# Design review: a helical minibinder against a Paracoccaceae heme-binding protein

The starting design is a 63-residue minibinder that lays two helices against a heme-binding protein from Paracoccaceae. All structures and binding outcomes here are computed, and none is measured.

Starting design: SEEVELFERLLRFLREFVKYQIDYAKENGYPDEDIDEIKEKGDEVRQIILREYRKVEEEEAAQ

Target: MTDISLTVAQAIVAHSIAYGAERGWNPLSTVVVDAGGHAIAFARGDLAPPGRLELAIGKAKMAVMLGMGGTEIGEKAELRPAFFTSLAQAYGPFALPGQGGGLIKDASGRVIGGIGVTGATSQQDAEAATFAITACGFTAEI

The two are predicted to dock like this:
């Protein structure tokens, strides 16, 4: 299976940001990474505050490193907060367990990359991620 | 147990994640220092997982 192309990553990013904008949510920032957590594409919605690239990358990287969507990460982190904090600090200075991060899977269920969405509520971030991935023809684990 | 299965899952995915990064670095001609850094970070994360895994195993054995 090949990596997510730049073109596909850009489309996913654009769909997520447009989804939130169409609904009047606080502006979203979205990154798509490959299966090793290397950033492929990032965009910041208009007027989004600074520092959101780092947060989005942290969510995406946590998802691909752990093989786990952001909703599950958040649930597990509530049970073991010191453990998940240690994981985040080892791999990313801004990584936080929580919704808005997730896995991008191909039709066979193989993880081909990750997404990180931040800017609105945690649930809104996750909804935008799910929409964008599925709109581009992939399966989301958010 | 569910907890043991969680830690085994985390170790399996970490191994694949680190392997992807090393393979990517080699294929793109990154210097050995970058590859060493990937390995060091992977080992740091693995030790965090193993430490927590040992705590869970000890807790389950005491029950």
């Amino acid at each position: 299976m090949t990596d997510i192309s730049l073109t596909v990553a850009q489309a996913i990013v654009a769909h997520s940001i447009a989804y939130g904008a169409e609904r009047g949510w606080n502006p979203l920032s979205t990154v798509v990474v490959d299966a090793g957590g290397h950033a492929i594409a990032f965009a910041r919605g208009d007027l989004a505050p600074p520092g959101r690239l780092e947060l989005a990358i942290g969510k995406a990287k946590m998802a691909v490193m752990l093989g786990m969507g952001g909703t599950e990460i958040g649930e597990k982190a509530e049970l073991r907060p010191a453990f998940f904090t240690s994981l985040a600090q080892a791999y990313g200075p801004f990584a936080l367990p929580g919704q808005g991060g997730g896995l991008i899977k191909d039709a066979s269920g193989r993880v081909i990359g990750g997404i990180g969405v931040t800017g609105a509520t945690s649930q809104q971030d996750a909804e935008a991620a799910t929409f964008a991935i599925t709109a581009c023809g992939f399966t989301a684990e958010i | 147990s569910e907890e043991v299965e969680l830690f085994e899952r985390l170790l399996r995915f970490l191994r694949e994640f680190v392997k992807y990064q090393i393979d990517y670095a080699k294929e793109n001609g990154y210097p050995d220092e970058d590859i060493d850094e990937i390995k060091e970070k992977g080992d740091e994360v693995r030790q965090i997982i193993l430490r927590e895994y040992r705590k869970v195993e000890e807790e389950e054995a005491a029950q």

Binder helix 1 runs from a charged patch (target Glu72, Lys76, Arg80 and Glu141), across target Val64 to Gly67, to the loop around target Gly36. Helix 2 covers the largely hydrophobic face formed by target Phe83, Leu87, Ala90 and Tyr91. Each mutant is made from the best design so far.

## 1. F13R/E52L

Binder Phe13 rests on target Leu66 and Gly67, while binder Glu52 forms a salt bridge with target Arg80 and touches Phe83. Introduced together, the swaps lower the predicted affinity and are dropped.

Arg13 keeps those contacts and hydrogen-bonds to the backbone of target Val64. Leu52 keeps its neighbours but loses the salt bridge. Placing a charge beside a nonpolar patch may be costly, though either swap could be responsible.

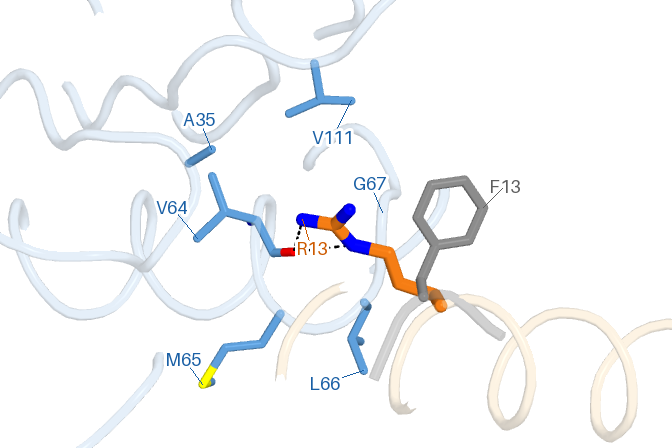
F13R near target Val64 to Gly67, with the old side chain gray, the new one orange and target residues blue. Each close-up shows one of several predicted models, with close polar atoms joined by dashes; the text goes by what most predictions agree on, which may be fewer bonds.

## 2. F7V/R9L

Binder Phe7 lies against target Arg80 and Phe83. Binder Arg9 pairs with target Glu72 and Glu141 and bonds to the Gly67 backbone. The swaps leave a far weaker predicted binder, so the starting design stays.

The mutant cannot be placed reliably on the target. Losing both an aromatic ring and a charge partner plausibly unseats this end of helix 1.

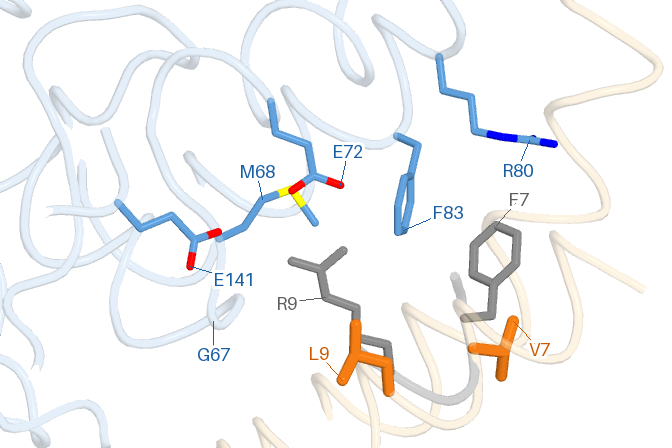
R9L and F7V laid onto the earlier pose, near target Glu72, Arg80, Phe83 and Glu141.

## 3. L6F/E37Q

Binder Leu6 touches target Lys76, and binder Glu37 has no lasting contact. Our model suggests that the pair enhances recognition of the target, and both swaps are carried forward.

Phe6 reaches target Met68 as well as Lys76, and binder Glu3 gains a salt bridge to that lysine. Gln37 stays off the interface. The broader ring is the likelier cause, although removing a negative charge may contribute.

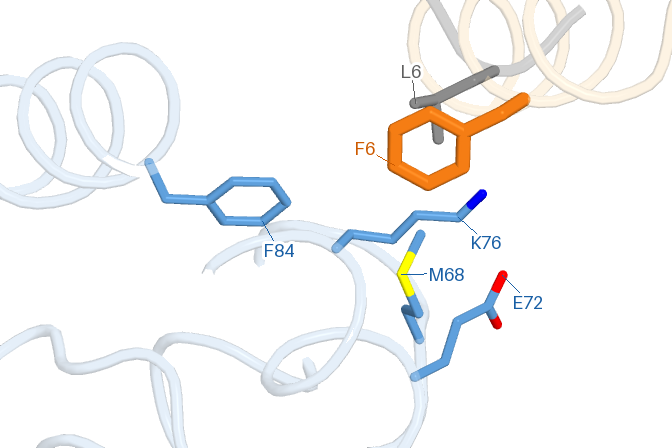
L6F beside target Met68, Glu72, Lys76 and Phe84.

## 4. F13Q/Q21N/V45L

Binder Phe13 now covers target Val64 to Gly67, binder Gln21 has no steady partner, and binder Val45 touches target Tyr91. Relative to the best design so far, this mutant is predicted to bind better, and all three swaps are kept.

Gln13 still lies on target Leu66 and Gly67. Asn21 hydrogen-bonds to target His38 and the Gly36 backbone, and Leu45 spans target Ala90 and Tyr91. Both polar pairing and fuller packing could help, but their shares cannot be separated.

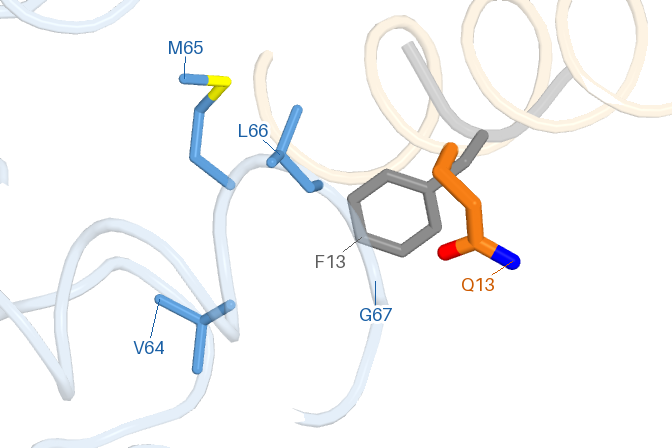
F13Q beside target Val64, Met65, Leu66 and Gly67.

## 5. E27I/E52V

Binder Glu27 grazes target Met1, and binder Glu52 meets target Arg80 and Phe83. With these swaps installed, the binder is expected to prove far inferior, and neither is kept.

No dependable bound structure emerges. Both swaps replace a charge with a β-branched hydrophobe, which may destabilize the helices. Valine also cannot form the salt bridge to target Arg80.

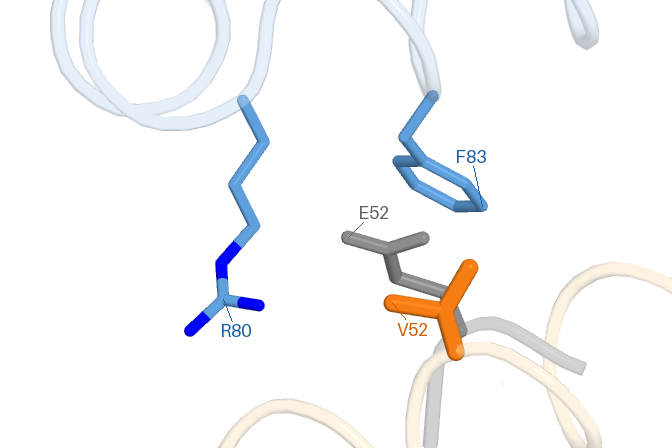
E52V beside target Arg80 and Phe83.

## 6. R9K/L10F/K41Q

Binder Arg9 pairs with target Glu72 and touches Met68, and binder Leu10 meets target Phe83. Binder Lys41 lies over target Ala90 and Tyr91, bonding to the Ala90 backbone. In the model, the swaps appear to impair binding severely, and they are discarded.

Lys9 holds no steady contact. Phe10 reaches target Met65, Leu66, Phe83 and Leu87, while Gln41 bonds to the target backbone at Ala90 and Tyr91. Lysine may lack the reach of arginine, or the new ring may crowd the interface despite touching more of it.

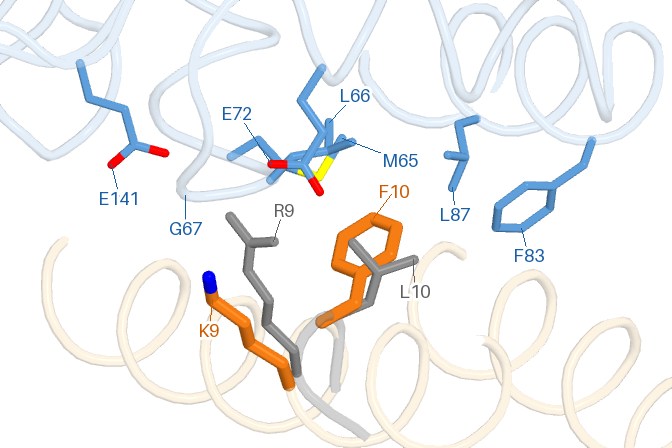
L10F and R9K among target Met65, Leu66, Glu72, Phe83, Leu87 and Glu141.

## 7. F7W/E44D

Binder Phe7 sits on target Arg80 and Phe83, and binder Glu44 on target Ala90. Once introduced, the swaps compromise the computed affinity and are set aside.

Trp7 finds no new partner, Asp44 loses its contact, and binder Tyr24 leaves target His38. The bulkier ring may shift helix 1, but the contacts do not settle the cause.

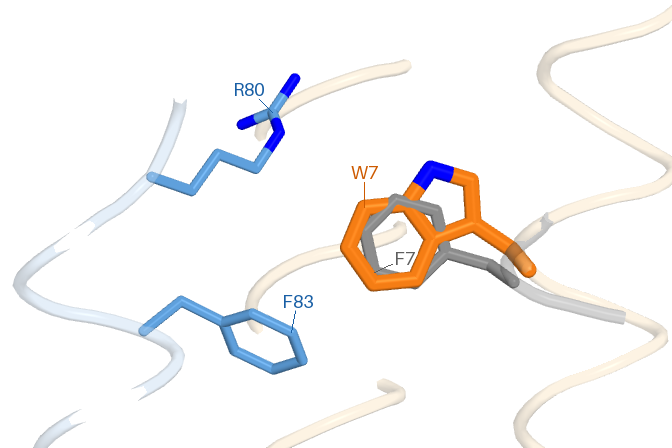
F7W beside target Arg80 and Phe83.

## 8. D23I/I49L

Binder Asp23 brushes target Met1, and binder Ile49 contacts target Phe83 and Leu87. The pair leaves the binder weaker in the prediction and is not retained.

Ile23 settles against target Met1, but Leu49 loses target Leu87. Side-chain shape at position 49 may matter more than an added contact at the target's terminus.

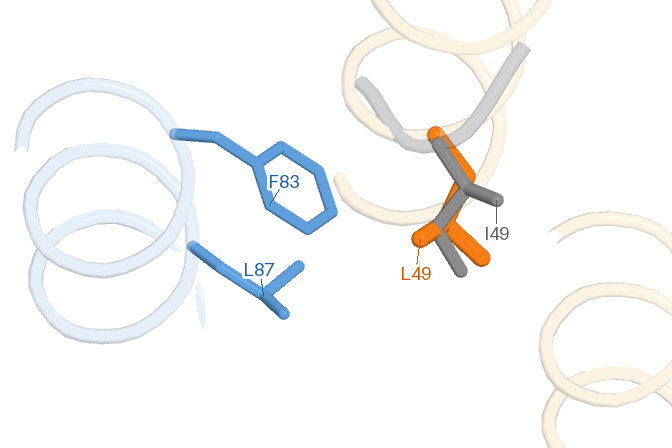
I49L beside target Phe83 and Leu87.

## 9. E44R/E52Q

Binder Glu44 touches target Ala90, and binder Glu52 pairs with target Arg80 beside Phe83. Our model suggests that the swaps scarcely affect recognition, so the best design so far stands.

Arg44 only skims target Ala90, and Gln52 keeps target Phe83 alone. The salt bridge from position 52 therefore looks dispensable, unless Arg44 offsets its loss.

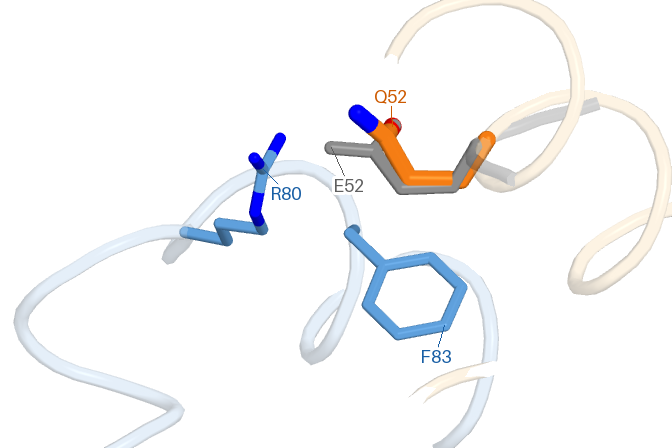
E52Q beside target Arg80 and Phe83.

## 10. E27R/K41R/E44D

Binder Glu27 grazes target Met1, binder Lys41 covers target Ala90 and Tyr91, and binder Glu44 touches the same alanine. Compared with the best design so far, the mutant is predicted to bind about the same and is not adopted.

Arg41 bonds to the backbone of target Tyr91 instead of Ala90, while Arg27 and Asp44 make no lasting contact. Tolerance of Asp44 here points to Trp7 as the likelier problem in mutant 7.

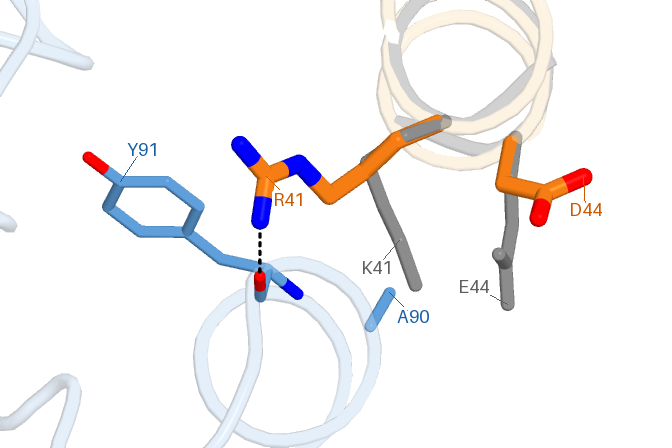
K41R and E44D beside target Ala90 and Tyr91.

## 11. E44K/L45I

Binder Glu44 and Leu45 both touch target Ala90, and the leucine also meets target Tyr91. With both swaps in place, the binder is expected to prove about equivalent, and neither is carried forward.

Lys44 keeps its contact despite the reversed charge, and Ile45 adds target Met65. Position 44 seems indifferent to charge, while position 45 accepts either hydrophobic isomer.

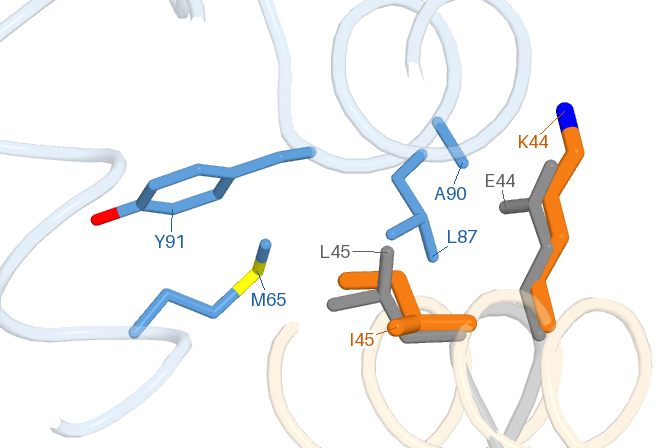
L45I and E44K near target Met65, Leu87, Ala90 and Tyr91.

## 12. Q13N/D23N/K41L

Binder Gln13 rests on target Leu66 and Gly67, binder Asp23 brushes target Met1, and binder Lys41 bonds to the backbone of target Ala90. The swaps appear to have little effect on modelled binding and are not kept.

Asn13 adds a hydrogen bond to the backbone of target Leu66. Leu41 touches target Tyr91 without any hydrogen bond, suggesting that the lysine's charge and bond are not essential.

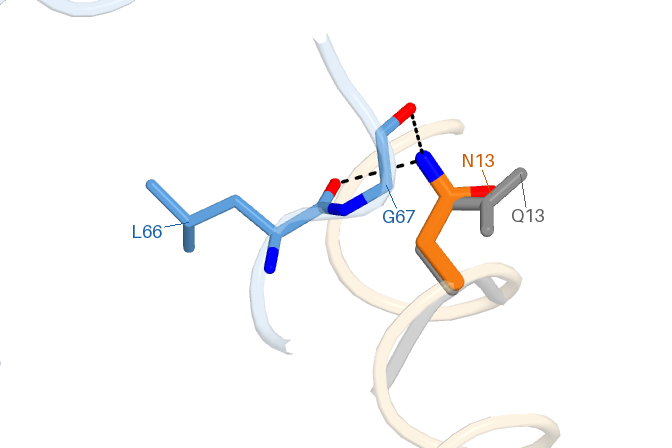
Q13N beside target Leu66 and Gly67.

## 13. E44R/I49M

Binder Glu44 touches target Ala90, and binder Ile49 lies on target Phe83 and Leu87. Introduced into the binder, the swaps improve the predicted affinity, and both are carried forward.

Met49 keeps both partners, while Arg44 hardly reaches target Ala90. Since E44R brings no gain in mutant 9, methionine is the likelier contributor. Its flexible chain may fit this patch more closely, though the contacts alone do not explain the gain.

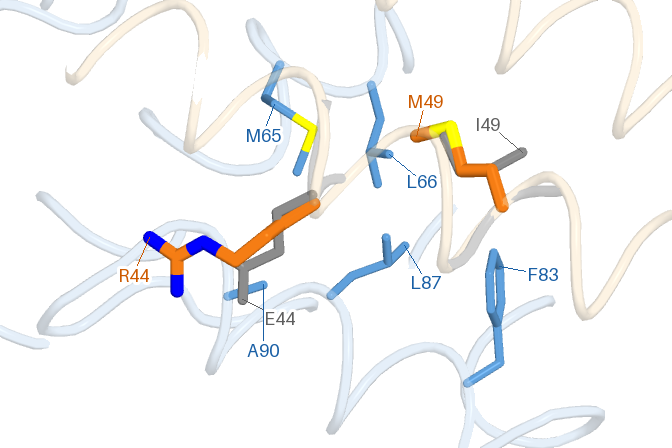
I49M and E44R near target Met65, Leu66, Phe83, Leu87 and Ala90.

## 14. L14I/K41R

Binder Leu14 just reaches target Met65, and binder Lys41 now lies on target Tyr91 and bonds to its backbone. The swaps leave a roughly equal predicted binder and are not adopted.

Ile14 rests against target Met65, and Arg41 adds target Ala90. These extra contacts seem to be worth little.

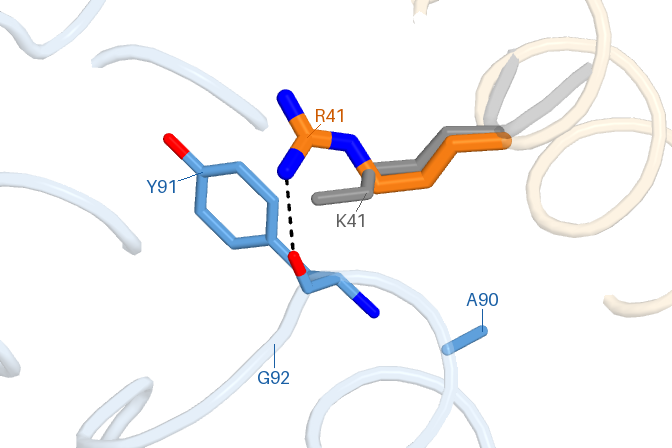
K41R beside target Ala90, Tyr91 and Gly92.

## 15. K41R/E52A

Binder Lys41 engages target Tyr91, and binder Glu52 engages target Arg80 and Phe83. Our model suggests that recognition is essentially unaffected, so the design stays as it is.

Arg41 again adds target Ala90, and Ala52 still touches target Phe83. Binder Glu59 takes over the salt bridge to target Arg80, which may cushion the loss of Glu52.

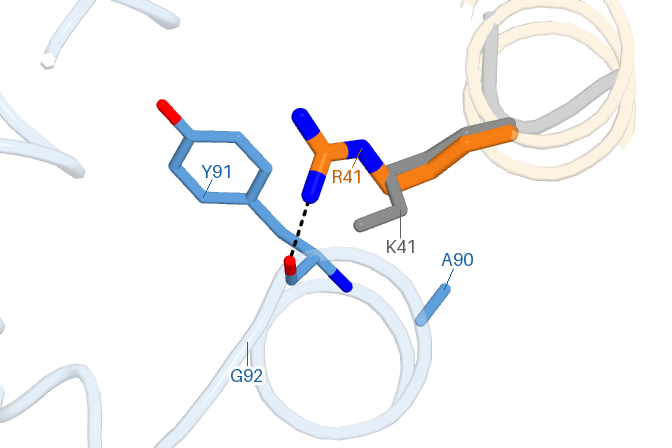
K41R with target Ala90, Tyr91 and Gly92.

## 16. N21L/L45V

Binder Asn21 now only rests on target Gly36, while binder Leu45 contacts target Met65, Leu87, Ala90 and Tyr91. Relative to the best design so far, the mutant is predicted to bind worse and is dropped.

Leu21 keeps its contact, but Val45 falls short of target Leu87. Valine may underfill the site, consistent with mutant 4, although position 21 changes in both cases.

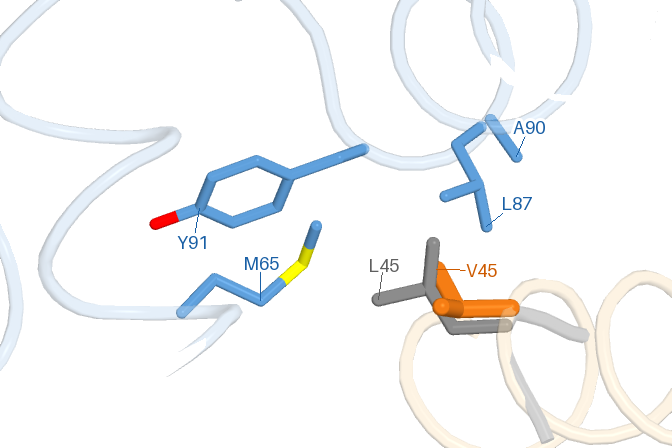
L45V among target Met65, Leu87, Ala90 and Tyr91.

## 17. F17V/I48L

Binder Phe17 sits among target Gly36, Val64, Met65 and Tyr91, and binder Ile48 covers target Phe83, Ser86 and Leu87. With these swaps installed, the binder is expected to prove far inferior, and both are rejected.

Val17 loses target Met65 and Tyr91, Leu48 retains only target Ser86, and binder Leu45 slips off target Leu87. Thinner hydrophobic packing on both helices probably explains the drop.

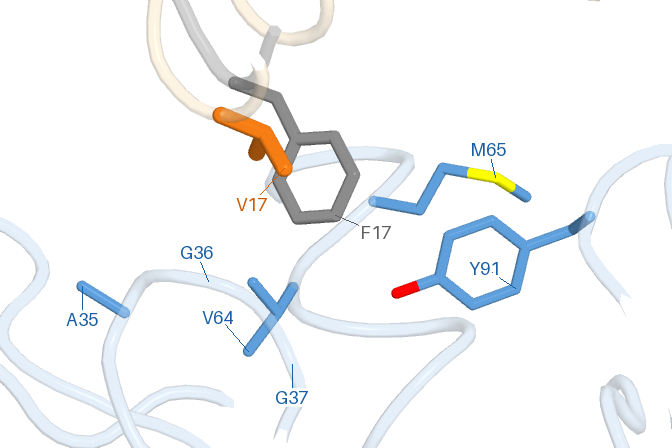
F17V among target Gly36, Val64, Met65 and Tyr91.

## The resulting design

The overall best is mutant 13, which carries L6F/F13Q/Q21N/E37Q/E44R/V45L/I49M. It is predicted to bind far better than the start, and its interface is modelled with confidence.

Final design: SEEVEFFERLLRQLREFVKYNIDYAKENGYPDEDIDQIKEKGDRLRQIMLREYRKVEEEEAAQ

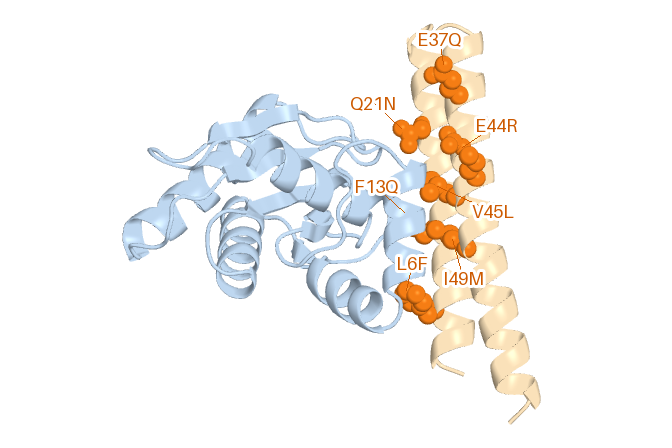
The final complex, with the target pale blue, the binder pale orange and side chains that differ from the start as orange spheres.

## What this target wants

The predictions favor close hydrophobic cover of target Met65, Phe83, Leu87 and Tyr91. On the binder, that means Phe17, leucine or isoleucine at 45, Ile48 and Met49, supported by Phe7 and Leu10. At the charged patch they favor binder Phe6 against target Met68 and Lys76, and binder Arg9 facing target Glu72 and Glu141. Neutral amides suit binder positions 13 and 21, beside the target's loop backbone. Binder Glu3, Tyr20 and Tyr24 also make contact, but their importance is untested.

Binder positions 41 and 44 tolerate varied side chains, and 52 accepts glutamine or alanine. The predictions disfavor mutants that replace binder Arg9, resize Phe7, shrink Phe17, put branched hydrophobes at 23, 27 or 52, or give up contact with target Leu87. Because every mutant combines swaps, each of these single-position preferences remains an inference.